# Reshaping a nanobody against a DUF1542 domain-containing protein

The target, a DUF1542 domain-containing protein from Streptococcus pseudopneumoniae: RDAQQGGERAIQNVGQTGVAKPTAQHALEDAAQRKRDAIDQDKGLIDTEKQAAKEKVNEALEAAKRTLQDATNEDGIRDAQQGGERAIQNVGQTGVAKPTAQ

The starting nanobody, numbered sequentially along its chain: QVQLQESGGGLVQAGGSLRLSCAASGNIRSILYSGWYRQAPGKERELVASITRRGSTNYADSVKGRFTISRDNAKNTVYLQMNSLKPEDTAVYYCAALIAVPPDDGEDGYDFGYYWGQGTQVTVSS

In silico complex, binder last:
């Protein structure tokens, strides 16, 4: 379920130009919603882990949206969308919250 | 592997200043976005300040005029200068960053991640 989402985003959009910011923002918001839904359905997570992972999804979404608003060209829009979608997809892949570097 | 390391936290009297640093290490292509978040006991984590690759900044209303975020791209480091500190600024401060890394698997483009540090405690006494 989650692996298919990641592959589609990264590959399908690399060669496309002209993606507008509203379209990229909608894609990011959709990716975040699908990821939050997947987190809620993940039987390997307890409620506190689900909440922590969803907070990280929302924070990744906000970071991506601010990066998108900062973009001044098609490369910047693509980086914001692809980077945001990948960051969202990668949230909470373990069942235990030990996410930070030592 | 990318790691974020915060430093600069500690105990300070109200009205004082601290400067937090967040150094990113590892195989990093670019930092697209960096932010400082804080979480006090019993409260939700909140964005304090953020800065984009091009230097656009954003601040929580509660810290505007007192805190300044900046970045040093040569050092892959993000700073939070905190002035006029108040007891309500007491929290664990976390840095986070949206980072592009070189892909290992030969795919076109970049791999991306949103990374978090361990957090550093800031305590402001009255």
């Amino acid at each position: 379920r989650d692996a298919q989402q990641g592959g589609e985003r990264a590959i399908q959009n690399v060669g496309q130009t002209g993606v507008a910011k509203p379209t990229a923002q909608h894609a990011l918001e959709d990716a975040a919603q699908r990821k939050r839904d997947a987190i809620d359905q993940d039987k390997g997570l307890i409620d506190t882990e689900k909440q922590a992972a969803k907070e990280k999804v929302n924070e990744a979404l906000e970071a991506a949206k601010r990066t998108l608003q900062d973009a001044t060209n098609e490369d910047g829009i693509r980086d914001a969308q692809q980077g945001g979608e990948r960051a969202i997809q990668n949230v909470g892949q373990t069942g235990v919250a030990k996410p930070t570097a030592q | 592997q990318v790691q974020l390391q915060e430093s600069g936290g500690g105990l300070v009297q109200a009205g004082g200043s601290l400067r937090l640093s967040c150094a990113a290490s590892g195989n990093i292509r670019s930092i697209l976005y960096s932010g400082w978040y804080r979480q006090a006991p019993g409260k939700e984590r909140e964005l304090v300040a953020s800065i984009t690759r091009r230097g656009s900044t954003n601040y929580a209303d509660s810290v505007k005029g007192r805190f300044t975020i900046s970045r040093d791209n040569a050092k892959n480091t993000v700073y939070l200068q905190m002035n006029s500190l108040k007891p309500e600024d007491t929290a664990v401060y976390y840095c986070a960053a949206l980072i592009a890394v070189p892909p290992d698997d030969g795919e076109d483009g970049y791999d991306f991640g949103y990374y978090w540090g361990q957090g550093t405690q800031v305590t402001v006494s009255s």

All structures here are computed, and the binding outcomes derive from them rather than from measurements.

## Round 1: Ser30Lys and Ala100Arg

Neither the binder's Ser30, in CDR1, nor its Ala100, in CDR3, touches the target steadily. True or false: Ser30Lys with Ala100Arg would cost the binder some predicted binding?

False; it gains binding in the prediction, and the variant becomes the running best. The pose shifts, both new side chains form salt bridges with the target's Asp79, and the binder's Leu32 settles against that aspartate. Complementary charge probably helps, though neither replacement can be credited alone.

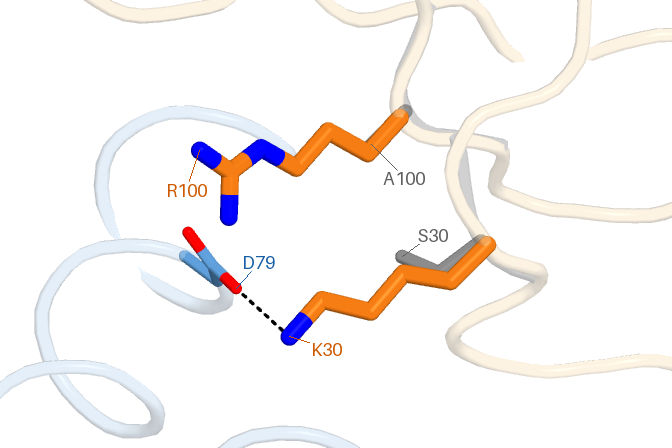
Ser30Lys and Ala100Arg beside Asp79, with old side chains gray, new ones orange and target residues blue. In every panel, a dashed line is a polar contact in that particular model; the description keeps to bonds found in a majority of the models.

## Round 2: Leu32Phe and Leu98Phe

The binder's Leu32 rests against the target's Asp79, and Leu98, in CDR3, against the target's Gly83. Does replacing both with phenylalanine weaken modelled binding?

Yes, it does. The rings add contacts with the target's Thr67 and Gly84, but the pose shifts: the binder's Lys30 loses its salt bridge, and Phe112 and Tyr114 lose some packing. The extra bulk may displace useful neighbours.

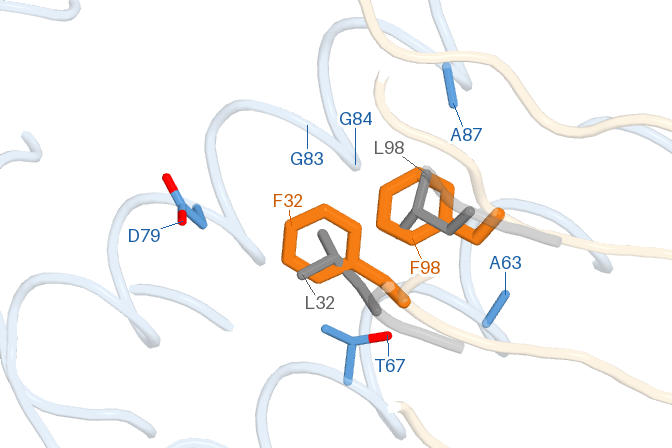
Leu32Phe and Leu98Phe near the target's Thr67, Asp79, Gly83 and Gly84.

## Round 3: Asn58Asp and Tyr114Ala

In CDR2, Asn58 hydrogen-bonds to the target's Arg66; in CDR3, Tyr114 covers the target's Ala60, Ala63 and Ala87. What would you expect from Asn58Asp with Tyr114Ala?

Expect much weaker predicted binding, with no reliable pose. Aspartate could in principle pair with arginine, while alanine cannot cover a nonpolar patch as a ring does. Lost packing is a plausible cause, but either replacement could be responsible.

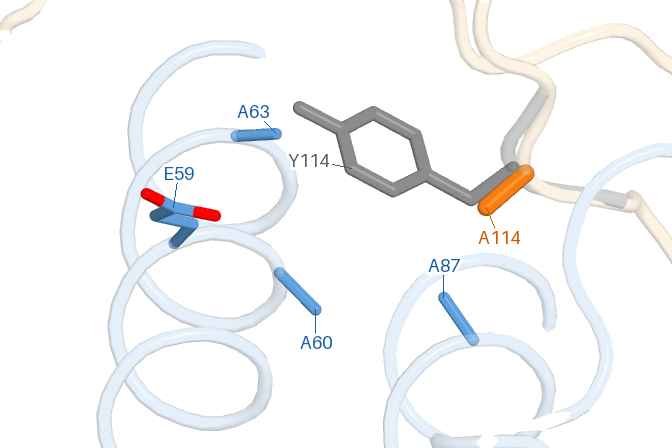
Tyr114Ala, overlaid on the earlier pose, near the target's Ala60, Ala63 and Ala87.

## Round 4: Thr52Lys and Val101Glu

Thr52, in CDR2, packs against the target's Arg66 and Asp70 and hydrogen-bonds to the latter. Val101, in CDR3, has no lasting contact. Is Thr52Lys with Val101Glu a predicted upgrade?

No, a steep downgrade, leaving the binder's placement uncertain. Lysine may be too long for threonine's niche, although the glutamate could also contribute.

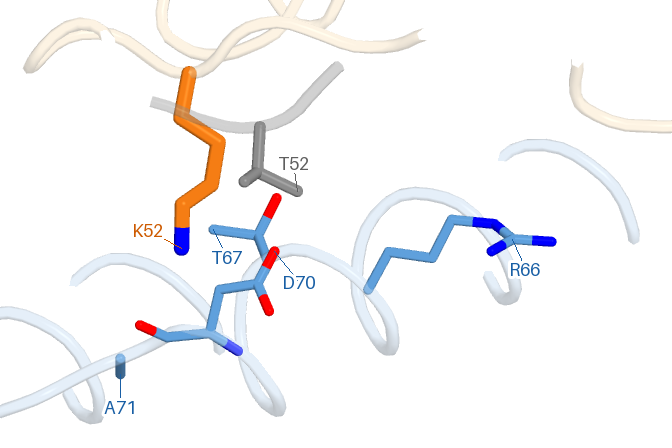
Thr52Lys near the target's Arg66, Thr67 and Asp70.

## Round 5: Leu32Asn, Asn58Asp and Tyr115Trp

The binder's Leu32 and Asn58 meet the target's Asp79 and Arg66 respectively, while Tyr115, in CDR3, makes no steady contact. Would the variant with Leu32Asn, Asn58Asp and Tyr115Trp be predicted to bind less well than the running best?

Yes, far less well, and no convincing complex emerges. Making position 32 polar may spoil its packing. Asn58Asp again accompanies a large loss, but is never tried alone.

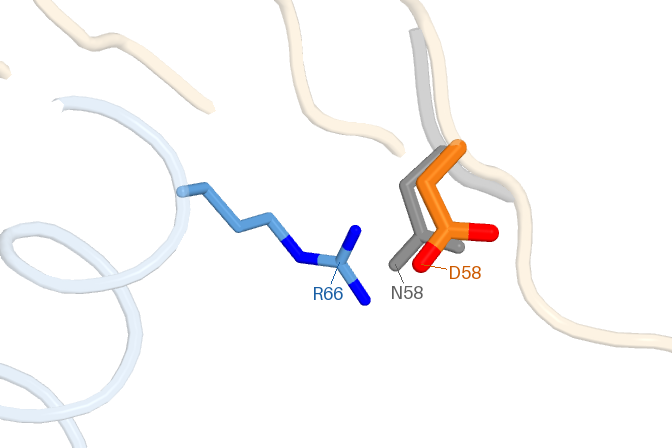
Asn58Asp, overlaid on the earlier pose, beside the target's Arg66.

## Round 6: Tyr33Val

Tyr33, in CDR1, lies against the target's Ala63 and Arg66. Does the Tyr33Val variant bind more tightly in the model?

No; predicted binding is much weaker, without a dependable pose. This lone replacement shows that the position matters. Valine probably lacks the reach and flat surface to span an alanine and an arginine's long side chain.

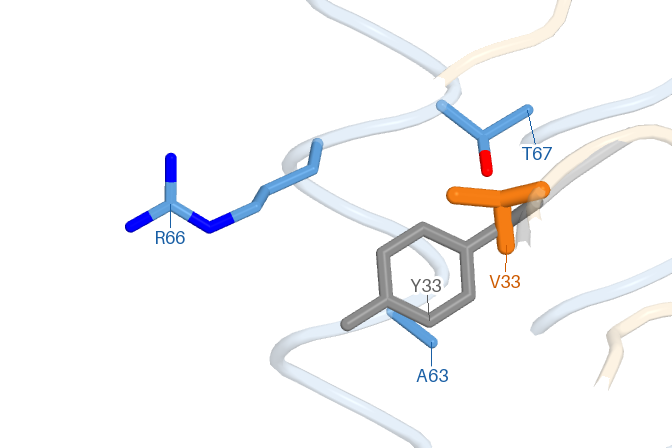
Tyr33Val, overlaid on the earlier pose, near the target's Ala63 and Arg66.

## Round 7: Lys30Asn, Leu32Ile and Tyr115Thr

The binder's Lys30 pairs with the target's Asp79, Leu32 packs against it, and Tyr115 has no regular partner. True or false: Lys30Asn, Leu32Ile and Tyr115Thr together would cost predicted binding?

True, much of it is lost, and the modelled arrangement becomes unreliable. Neutral asparagine cannot keep the salt bridge, which may explain part of this combined effect.

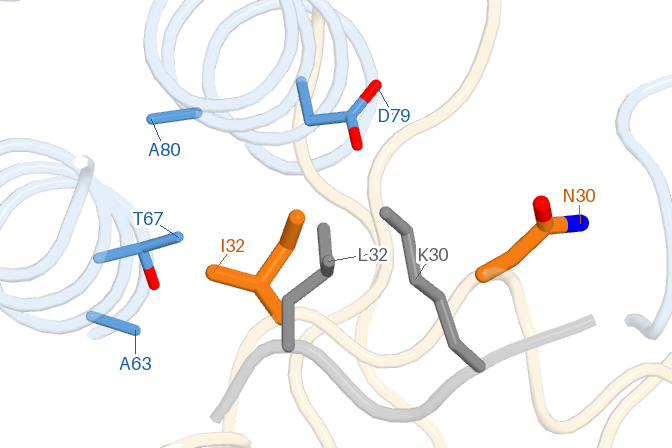
Lys30Asn and Leu32Ile, overlaid on the earlier pose, near the target's Thr67 and Asp79.

## Round 8: Leu32Phe, Thr52Asn and Val101Gly

The binder's Leu32 touches the target's Asp79, Thr52 hydrogen-bonds to the target's Asp70, and Val101 lacks a steady contact. Do Leu32Phe, Thr52Asn and Val101Gly weaken computed binding?

Yes, greatly, and no trustworthy pose remains. Asparagine can donate hydrogen bonds, but perhaps not with threonine's geometry; the added ring or a more flexible CDR3 could also be at fault.

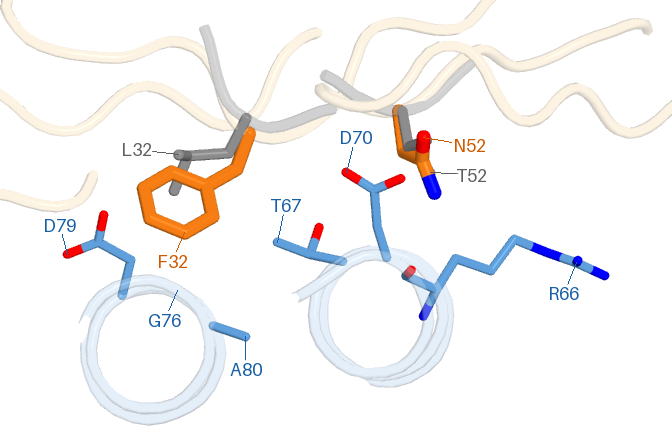
Leu32Phe and Thr52Asn, overlaid on the earlier pose, near the target's Asp70 and Asp79.

## Round 9: Ser56Asn

Ser56, in CDR2, only grazes the target's Asp70. What would you expect from Ser56Asn?

Expect stronger predicted binding; this variant becomes the running best. The binder's Asn56 now hydrogen-bonds to that aspartate, apparently turning a marginal contact into a useful one.

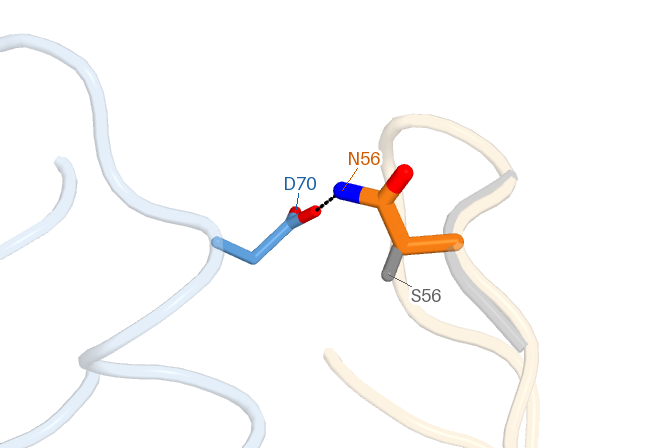
Ser56Asn beside the target's Asp70.

## Round 10: Tyr110Glu and Phe112Tyr

In CDR3, Tyr110 packs against and hydrogen-bonds to the target's Arg78, while Phe112 lies across the target's Asp79, Gln82, Gly83 and Arg86. Is Tyr110Glu with Phe112Tyr an upgrade in the model?

No, a predicted downgrade. Glu110 finds no steady partner despite its complementary charge. Tyr112 gains a hydrogen bond to the target's Asp79 but leaves Arg86. As the pose shifts, the binder's Tyr114 reaches the target's Glu59, while Asn58 loses its hydrogen bond. The losses seem to outweigh the gains.

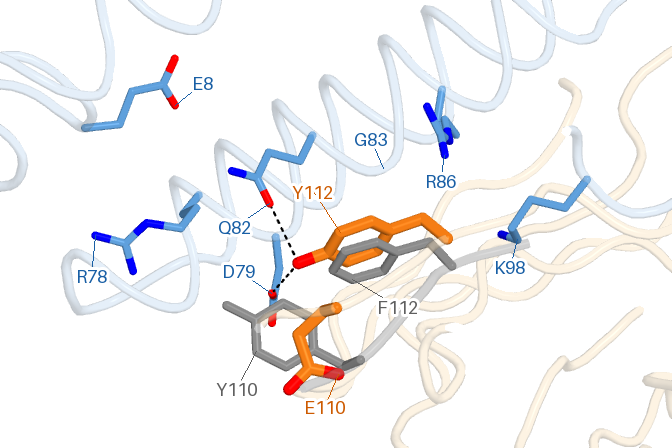
Tyr110Glu and Phe112Tyr near the target's Arg78, Asp79, Gln82 and Arg86.

## Round 11: Asp111Tyr

Asp111, in CDR3, forms a salt bridge with the target's Arg86. Would the Asp111Tyr variant be predicted to bind less well than the running best?

Yes, much less well. The pose moves, and the tyrosine rests on the target's Pro99 instead. That packing appears a poor substitute for the charge pair.

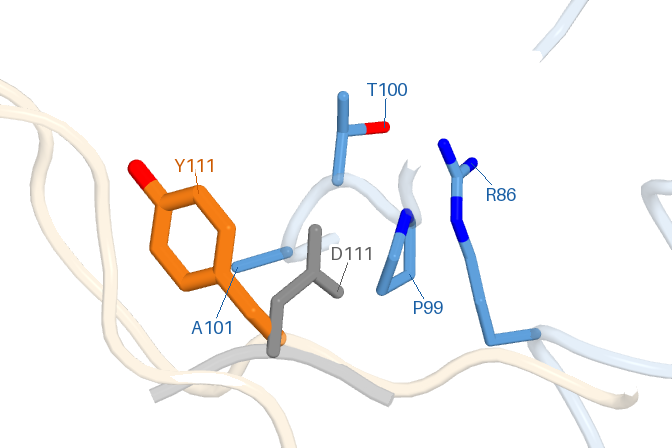
Asp111Tyr near the target's Arg86 and Pro99.

## Round 12: Asn58Ser, Asp108Ile and Phe112Val

The binder's Asn58 bonds to the target's Arg66, Phe112 covers the helix around the target's Gly83, and Asp108, in CDR3, has no lasting contact. Does the variant with Asn58Ser, Asp108Ile and Phe112Val bind more tightly in the prediction?

No; modelled binding is far weaker, and the pose is uncertain. Shortening two contacting side chains probably leaves gaps, though the effects cannot be separated.

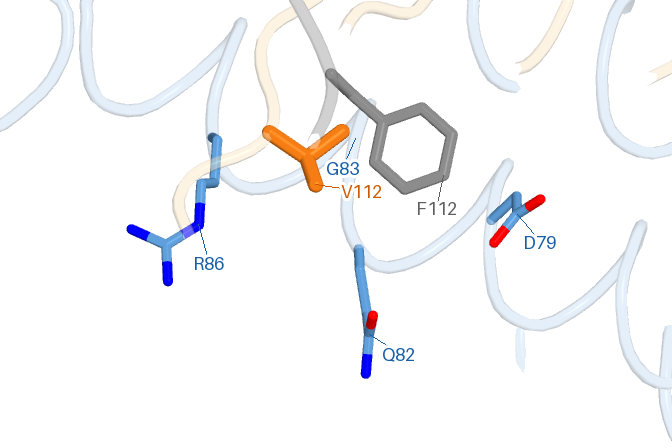
Phe112Val near the target's Asp79, Gln82, Gly83 and Arg86.

## Round 13: Leu98Trp and Glu107Asn

In CDR3, Leu98 touches the target's Gly83, and Glu107 has no steady partner. True or false: Leu98Trp with Glu107Asn would cost predicted binding?

True, and the loss is large. Yet Trp98 spreads across the target from Ala63 and Thr67 to Ala80 and Ala87, and the binder's Arg54 gains a hydrogen bond to the backbone of the target's Asp70. Asn107 remains unengaged. These contacts do not explain the loss; as with phenylalanine at 98, the pose shifts, so bulk may disturb the fit.

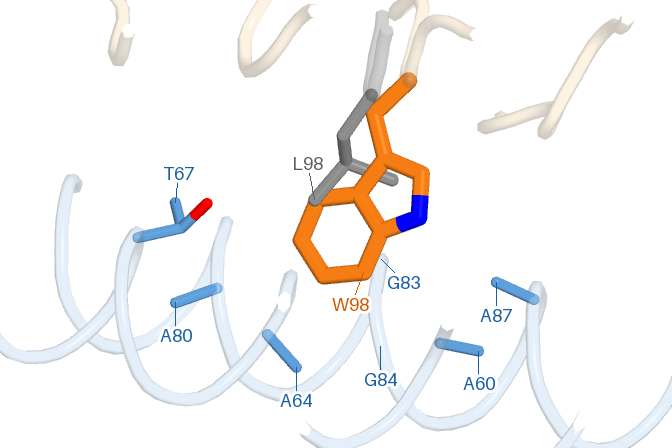
Leu98Trp near the target's Ala64, Thr67, Ala80, Gly83 and Ala87.

## Round 14: Arg54Gly, Asn56Gly and Phe112Trp

In CDR2, Arg54 packs against the target's Asp70 and Thr72, with a backbone hydrogen bond to Asp70, which Asn56 also bonds to. The binder's Phe112 spans the target's Asp79, Gln82, Gly83 and Arg86. Do Arg54Gly, Asn56Gly and Phe112Trp weaken modelled binding?

No, they strengthen it, and all are carried into the new running best. Gly54 scarcely reaches the target's Asp70, but Gly56 bonds to it through the backbone. Trp112 keeps the ring's packing except at the target's Gln82 and adds a backbone hydrogen bond with Asn90.

In the shifted pose, the binder's Tyr114 reaches the target's Glu59, and its Glu44 moves away from the target's like-charged Glu55. The binder's Leu98 contact and Arg100 salt bridge disappear. Better overall seating may be the reason, with no single replacement earning the credit.

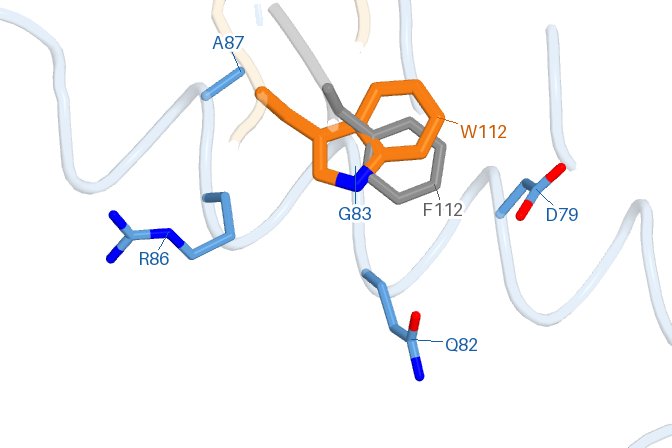
Phe112Trp near the target's Asp79, Gly83 and Arg86.

## Round 15: Asp111Gln, Trp112Asn and Tyr114Arg

The binder's Asp111 now engages the target's Arg86 and Asn90, Trp112 covers the surface around Gly83, and Tyr114 lies on Glu59, Ala60 and Ala63. What would you expect from Asp111Gln, Trp112Asn and Tyr114Arg?

Expect far weaker predicted binding, with no credible pose. Removing the negative charge and both rings probably strips CDR3 of its grip.

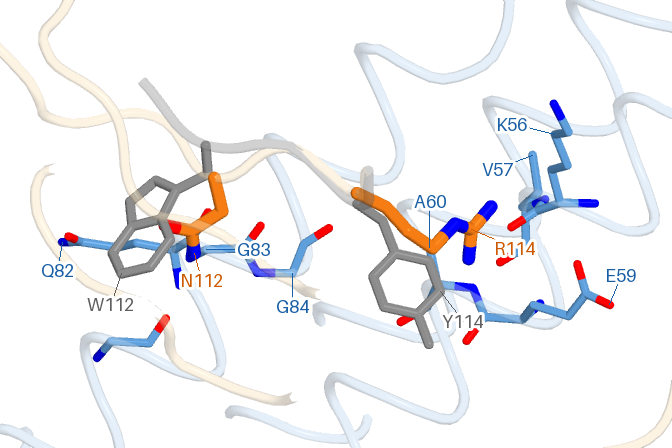
Trp112Asn and Tyr114Arg, overlaid on the earlier pose, near the target's Glu59, Ala60 and Gly83.

## Round 16: Thr52His

The binder's Thr52 still packs against and hydrogen-bonds to the target's Asp70. Is Thr52His a predicted upgrade?

No, a severe downgrade, with the binder's position left in doubt. Like lysine and asparagine, histidine can donate a hydrogen bond, so threonine's compact shape and hydroxyl placement seem to matter.

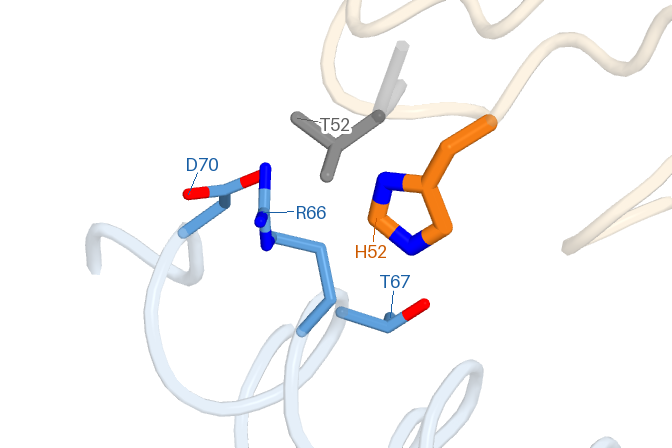
Thr52His near the target's Arg66, Thr67 and Asp70.

## Round 17: Gly109Asp

Gly109, in CDR3, makes no steady contact with the target. Would the Gly109Asp variant be predicted to bind less well than the running best?

No, about as well, and the running best is retained. The aspartate finds no partner either, which probably explains the indifference.

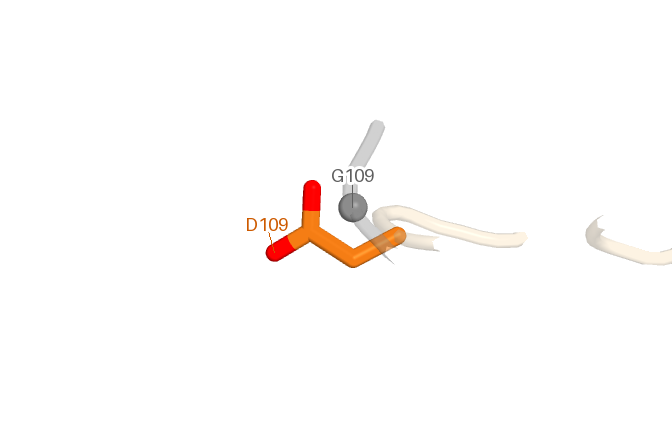
Gly109Asp, with no target residue close enough to draw.

## The resulting design

The overall best comes from round 14 and carries Ser30Lys, Arg54Gly, Ser56Gly, Ala100Arg and Phe112Trp. Its modelled interface is confident, and its predicted binding is far better than at the start.

Its sequence: QVQLQESGGGLVQAGGSLRLSCAASGNIRKILYSGWYRQAPGKERELVASITRGGGTNYADSVKGRFTISRDNAKNTVYLQMNSLKPEDTAVYYCAALIRVPPDDGEDGYDWGYYWGQGTQVTVSS

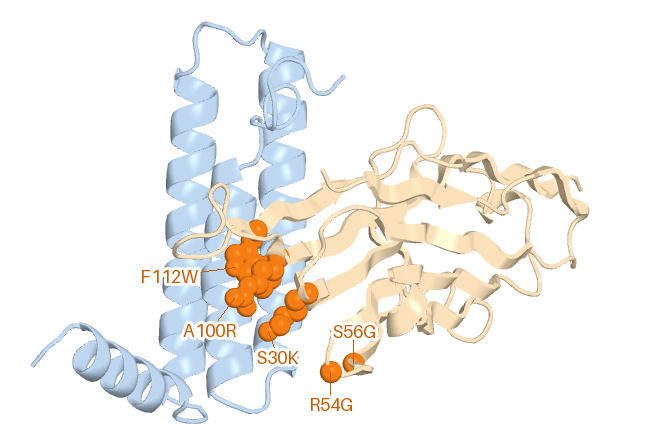
The final complex, with the target pale blue, the binder pale orange and side chains that differ from the start as orange spheres.

## What this target wants from a binder

The predictions favor complementary charges along the target's helices: binder Lys30 against Asp79, Asp111 against Arg86, and the unvaried framework Arg45 against Glu59. They also favor broad rings on flat, alanine- and glycine-rich surfaces: Tyr33 over the target's Ala63 and Arg66, Trp112 over Gly83, and Tyr114 over Ala60 and Ala63. The framework's Tyr37 and Trp116, also unvaried, pack against the target's Glu59.

At the target's Asp70, the predictions favor compact hydrogen-bond donors, namely Thr52 and the backbone of Gly56, with Asn58 holding the target's nearby Arg66.

Single replacements argue most clearly against shrinking Tyr33, enlarging Thr52 or trading Asp111's charge for a ring. Combined replacements suggest, less firmly, keeping Leu32 and Asn58, and avoiding aromatic bulk at 98 or small side chains at 112 and 114. Additional contacts do not guarantee better predicted binding, especially when they disturb existing ones.